Researcher: The target is the probable chemoreceptor glutamine deamidase CheD from Pyrococcus abyssi.

Target sequence: MTREIKVGIGDYAVGKGEGIISTYGLGSCVGITLYDRVTKVGGLLHALLPEAARYGHRGNPAKYVDTGLQLLLKEVLKLGASKFRLEAKLFGGAQMFQNIKSDELKIGERNVQTAKRELKKLGIRLVAEDTGGRGGRTIYLDLSTGKVRMRKVIGGQVIEKVY

Starting minibinder: SDEEERRREIIEKLKAELKEIIANFRENPDASVSIEELFEQEHIYHLASEVEGEDEELDRLIEEAAALMEAALERLEAAIEEAEAHERRRREEQ

Modeller: All structures and binding changes here are computed predictions, not measurements.

Researcher: The first trial makes L47Y and E77T in the binder. What happens?

Modeller: Predicted affinity falls sharply, and the binder has no reliable placement. Originally, L47 rests against target Y24 and G25, while E77 hydrogen-bonds to the target loop at K101 and S102. Tyrosine may be too bulky, or threonine too short to reach the loop.

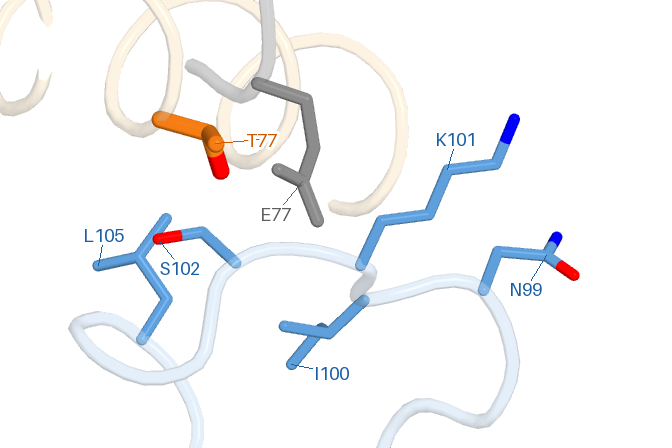
E77T beside target K101, S102 and L105, with the old side chain gray, the new one orange and target residues blue. Throughout, dashed lines are the polar contacts of just the one model drawn; a bond that most other predictions lack is treated as absent in the text.

Researcher: What about E36F and F39W, in the binder's second helix?

Modeller: They are predicted to weaken binding greatly, leaving no trustworthy pose. E36F removes a salt bridge to target K63, and tryptophan may crowd the space F39 fills among target S28, F97 and I107. Either could be responsible.

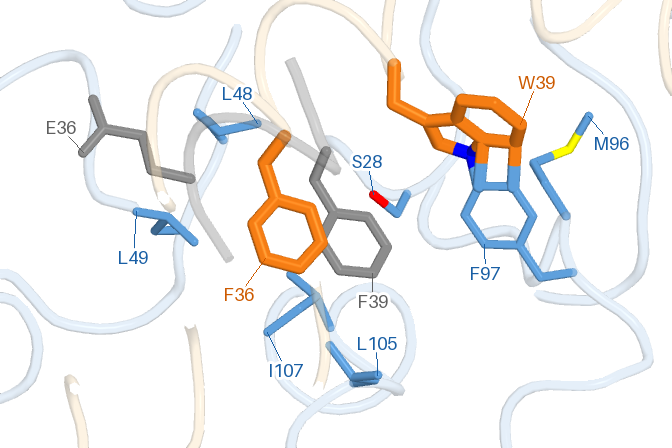
E36F and F39W with target S28, L49, F97 and I107.

Researcher: And H46Q, L73A and E77D together?

Modeller: That is a far poorer predicted binder, so the start remains the running best. The pose shifts: position 46 leaves target G25, G27 and G136, and position 73 leaves target F97. D77 forms salt bridges with target R54 and R110, which apparently cannot replace the original contacts.

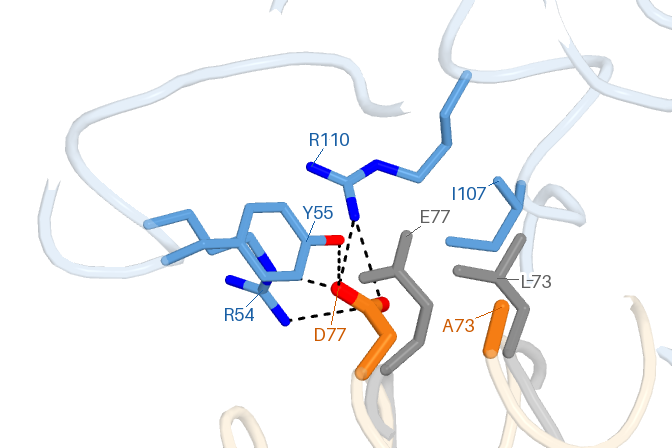
E77D and L73A near target R54, Y55, I107 and R110, with the old binder laid onto the new pose.

Researcher: Suppose H46Q comes with M69L and E81L.

Modeller: Predicted binding is improved, and this becomes the running best. Q46 stays against target G25 and G136, L69 keeps methionine's contact with target F97, and L81 grazes target S102. Glutamine may suit the exposed backbone of those glycine loops, but no single change can take the credit.

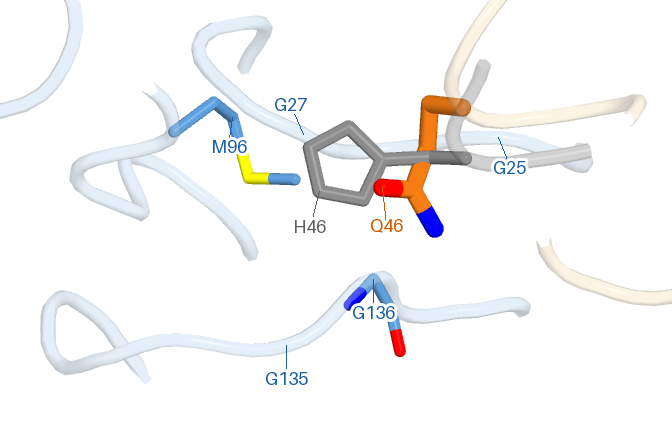
H46Q beside target G25, G27 and G136.

Researcher: From there, what do L73A and E77D do?

Modeller: They are predicted to diminish binding severely. L73 had covered target F97 and L105; in the altered pose, A73 meets target I107. D77 abandons the target's K101 and S102 for R54, Y55 and R110. Shortening both side chains may loosen the third helix's hold in this background.

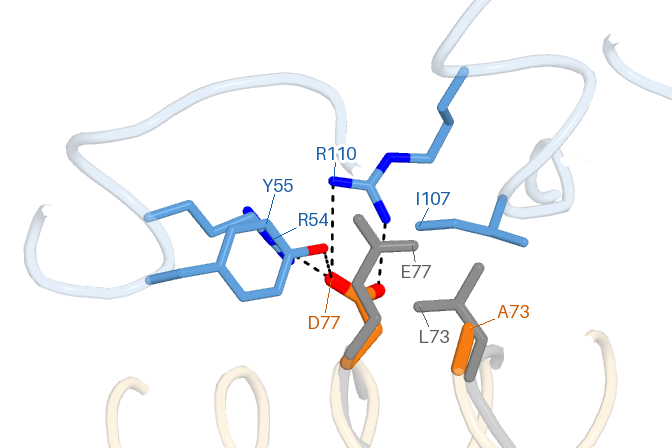
E77D and L73A with target R54, Y55, I107 and R110, the old binder superimposed on the new pose.

Researcher: What if L73 stays, and the changes are E74D and E77D?

Modeller: Predicted affinity again falls steeply, with no dependable pose. E74 had no lasting target contact, whereas E77 lay against target I100, K101, S102 and L105. That casts suspicion on position 77, although aspartate also favors helices less than glutamate does, and two together might unsettle this one.

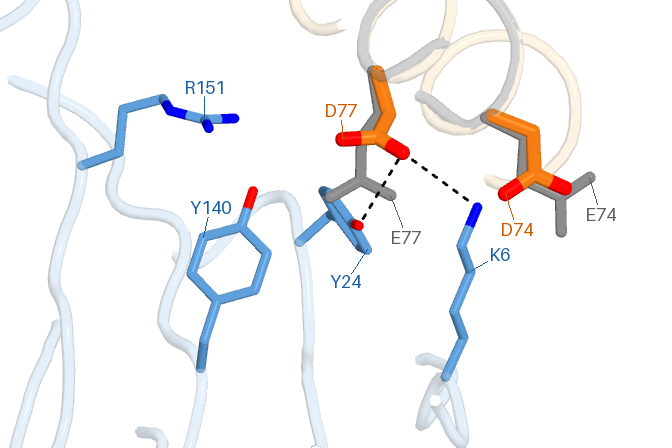
E77D and E74D with target K6, Y24, Y140 and R151, the old binder laid onto the new pose.

Researcher: And all three, L73A, E74D and E77D?

Modeller: Predicted binding is reduced, though less drastically, and the running best stands. A73 and D77 again move to the target surface around I107 and R54. There D74 adds a hydrogen bond to the backbone of target I107, which may soften the loss.

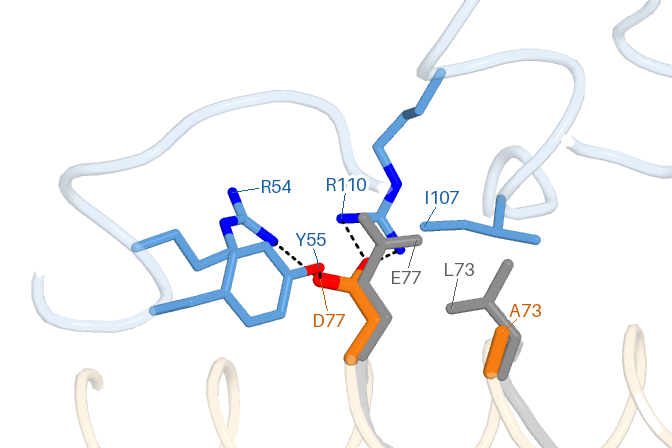
E77D and L73A near target R54, Y55, I107 and R110, with the old binder overlaid on the new pose.

Researcher: How does a trial with F39M, E42M, L47E and L69S fare?

Modeller: Predicted binding is essentially unchanged, and the changes are not kept. The binder sits differently, with both methionines against target I9 and L48, while positions 47 and 69 lose their steady contacts. The new hydrophobic packing may offset what is lost at target Y24 and F97.

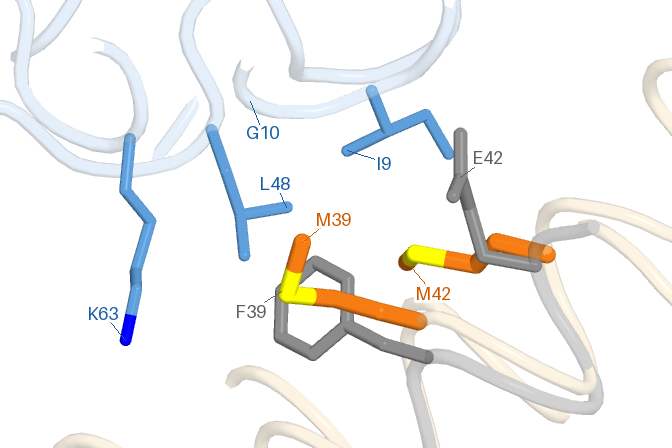
F39M and E42M with target I9, L48 and K63, the old binder laid onto the new pose.

Researcher: What about N24F with E77D?

Modeller: Predicted affinity rises, and both join the running best. This time D77 keeps the backbone hydrogen bonds to target K101 and S102 and also bonds to that serine's side chain. Binder E42 gains a hydrogen bond to target S28. Aspartate can therefore fit at 77. F24 has no steady target contact, so the contacts don't explain why this pairing holds the pose.

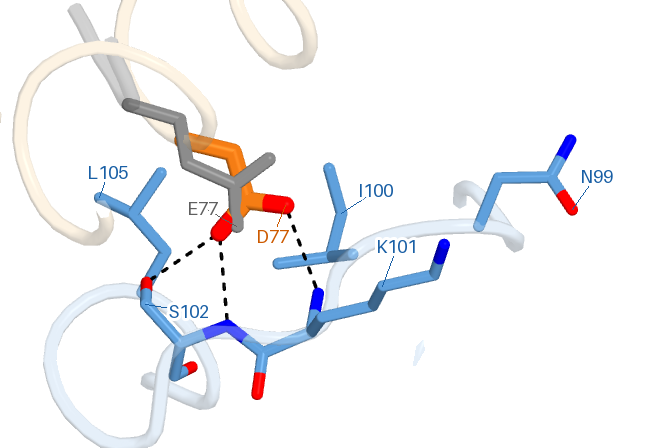
E77D beside target I100, K101, S102 and L105.

Researcher: Next, F39Y and Q46H?

Modeller: The result is a much poorer predicted binder. Y39 gains a hydrogen bond to the backbone of target L105 but loses contact with target L48. H46 stays on target G25 and G27, while binder H43 stops packing against that G25. A hydroxyl may be costly in the largely hydrophobic site around 39, though the histidine could also contribute.

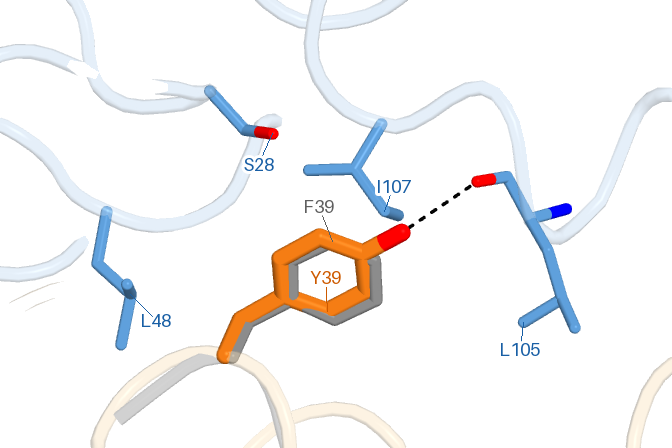
F39Y among target S28, L48, L105 and I107.

Researcher: What do I10E, S32V and A66L do?

Modeller: They are predicted to weaken binding substantially. L66 reaches target F97 more fully than alanine did, but binder E42 loses that ring. Positions 10 and 32 have no steady target contact before or after. The contacts explain little here; a charge replacing isoleucine might disturb the binder's own fold.

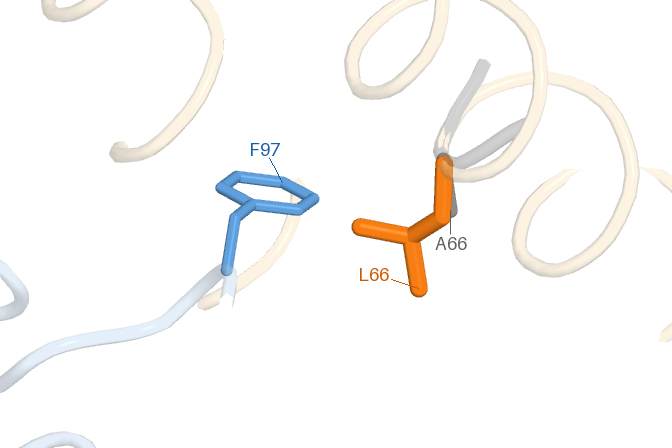
A66L beside target F97.

Researcher: And leucines at two acidic positions, E42L and D77L?

Modeller: Predicted binding is greatly reduced, and the binder cannot be placed with confidence. E42 had hydrogen-bonded to target S28, and D77 to target K101 and S102. Leucine side chains cannot make those bonds, suggesting that at least one of these polar anchors matters.

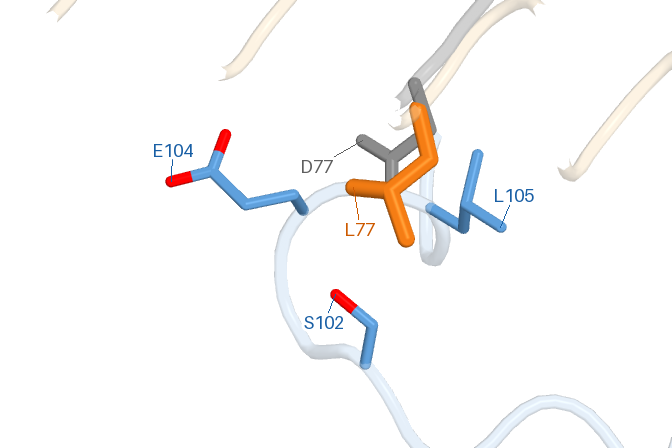
D77L near target S102, E104 and L105, with the old binder superimposed on the new pose.

Researcher: How about I10E, A67P, E74D and R88K?

Modeller: Predicted affinity falls a long way, so the running best holds. In a different pose, P67 meets target M96, and D74 moves from the edge of target N99 and I100 to K106 and I107. E10 and K88 make no steady target contact. Both trials containing I10E fare badly, but neither isolates it.

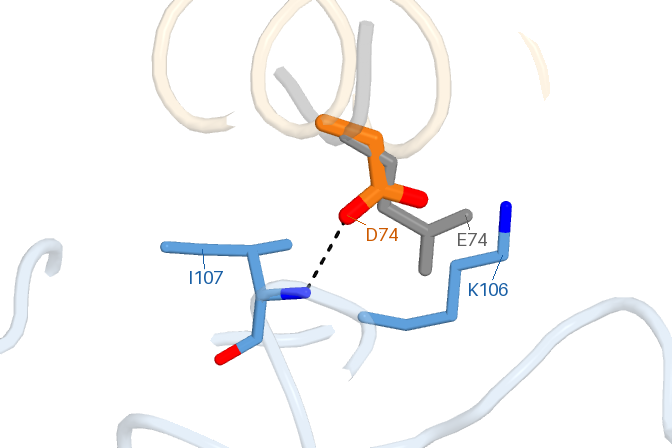
E74D with target K106 and I107, the old binder laid onto the new pose.

Researcher: What happens with F25Y, A66L, A67P and L73A?

Modeller: They are predicted to boost binding, and all four are carried forward. A73 still touches target F97, L66 brushes target M96, and Y25 and P67 stay off the interface. Binder L38 and F39 regain contact with target F97. A smaller residue at 73, or a proline-induced bend, may let the helices settle around that ring. Three of these changes appeared in poorer variants, so their context seems to matter.

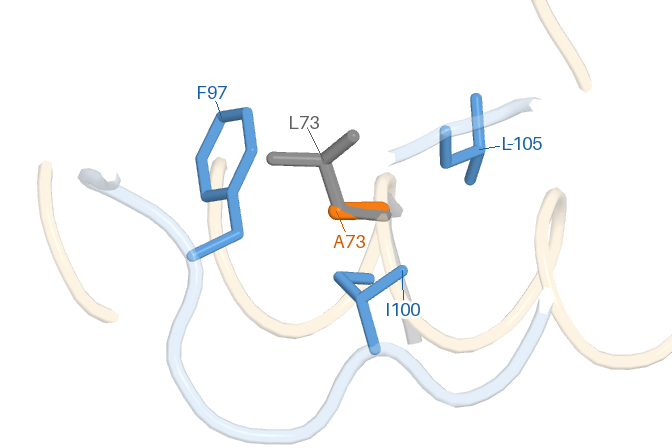
L73A beside target F97, I100 and L105.

Researcher: On that design, what about E50H, A73I and D77Q?

Modeller: It becomes a poorer predicted binder. H50 loses glutamate's hydrogen bonds to target G25 and T138. I73 adds contact with target I100, and Q77 still bonds to the loop backbone, but binder L38 loses target F97 and binder L81 loses target K101 and S102. The larger side chains may displace these neighbors, or the lost bonds may be the main cost.

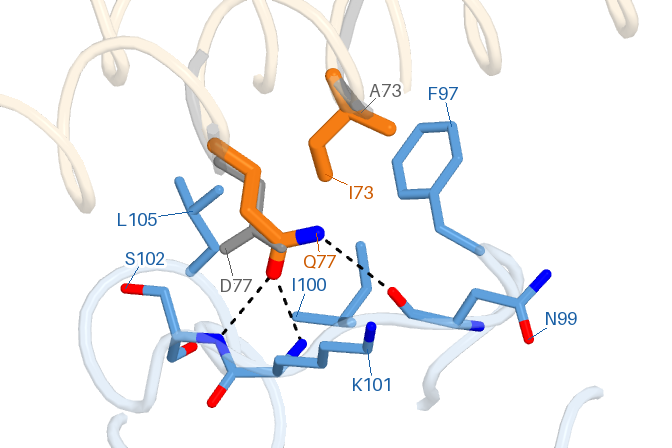
D77Q and A73I with target F97, I100, K101 and S102.

Researcher: And Q46L with E70M?

Modeller: Predicted binding is probably reduced, and neither is kept. L46 only skims target G25 and G27, where glutamine sat closely. M70 gains packing against target F97 and Q98, but binder L69 loses that phenylalanine, and binder E50 loses its bond to target G25. The added hydrophobic surface seems merely to trade contacts.

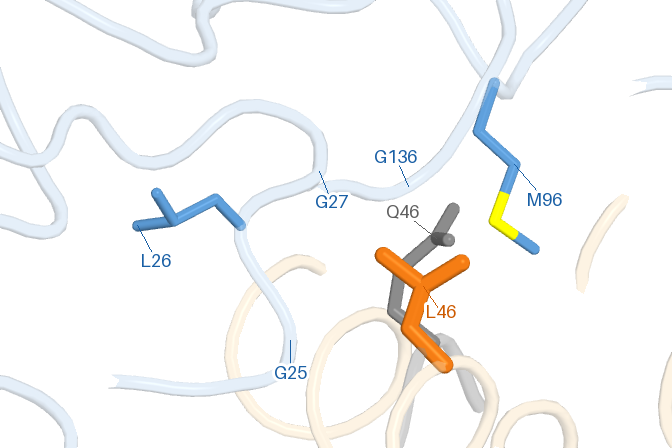
Q46L near target G25, L26, G27 and G136.

Researcher: What do Q46H, E50A, L69M and L81A give?

Modeller: Predicted affinity falls. H46 and M69 preserve the contacts at their positions, but A50 cannot hydrogen-bond to target G25 and T138, and A81 no longer reaches target K101 and S102. Binder D77 also loses its bond to that serine's side chain. The alanines are plausible causes, though neither is tested alone.

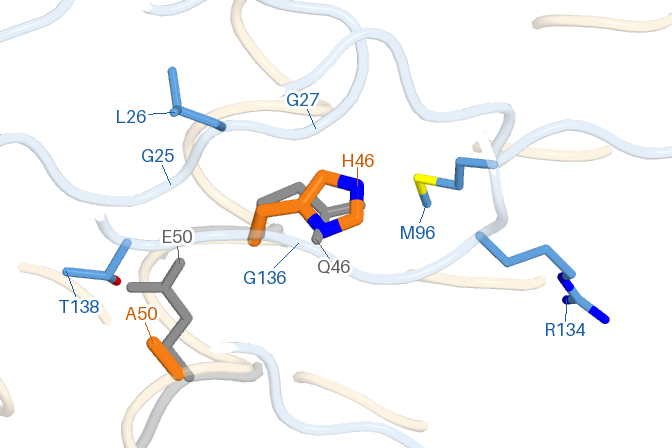
Q46H and E50A with target G25, G27, G136 and T138.

Researcher: Which design is best overall?

Modeller: The one carrying N24F, F25Y, H46Q, A66L, A67P, M69L, L73A, E77D and E81L. It is a far better predicted binder than the start, with a confidently modelled interface.

Its sequence: SDEEERRREIIEKLKAELKEIIAFYRENPDASVSIEELFEQEHIYQLASEVEGEDEELDRLIEEALPLLEAAAERLDAAILEAEAHERRRREEQ

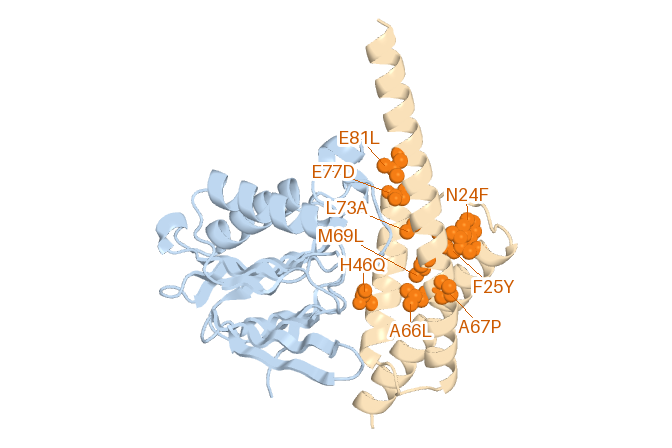
The final complex, with the target pale blue, the binder pale orange and side chains that differ from the start as orange spheres.

Researcher: What does this target want from a binder?

Modeller: The predictions favor hydrophobic packing around target F97, L105 and I107, flanked by hydrogen bonds to loop backbone. Binder L38, F39, L69 and a small A73 surround the phenylalanine, while I35, L76 and I80 cover the target helix at L105. Binder L47 rests on target Y24, and binder L81 on target K101 and S102.

Among polar residues, they favor acids at binder 36 and 40 for target K63, glutamate at 42 for target S28, and glutamate at 50 for target G25 and T138. Binder H43 and Q46 lie along the target's glycine-rich loop. Position 77 is best served by a carboxylate facing target K101 and S102, with aspartate fitting only in some backgrounds.

They disfavor variants that replace those anchors with nonpolar residues, enlarge F39 or put a charge at binder position 10, and new salt bridges bring no predicted gain when the pose shifts to make them. Because every trial combines changes, these preferences are firmer for the combinations than for any one residue.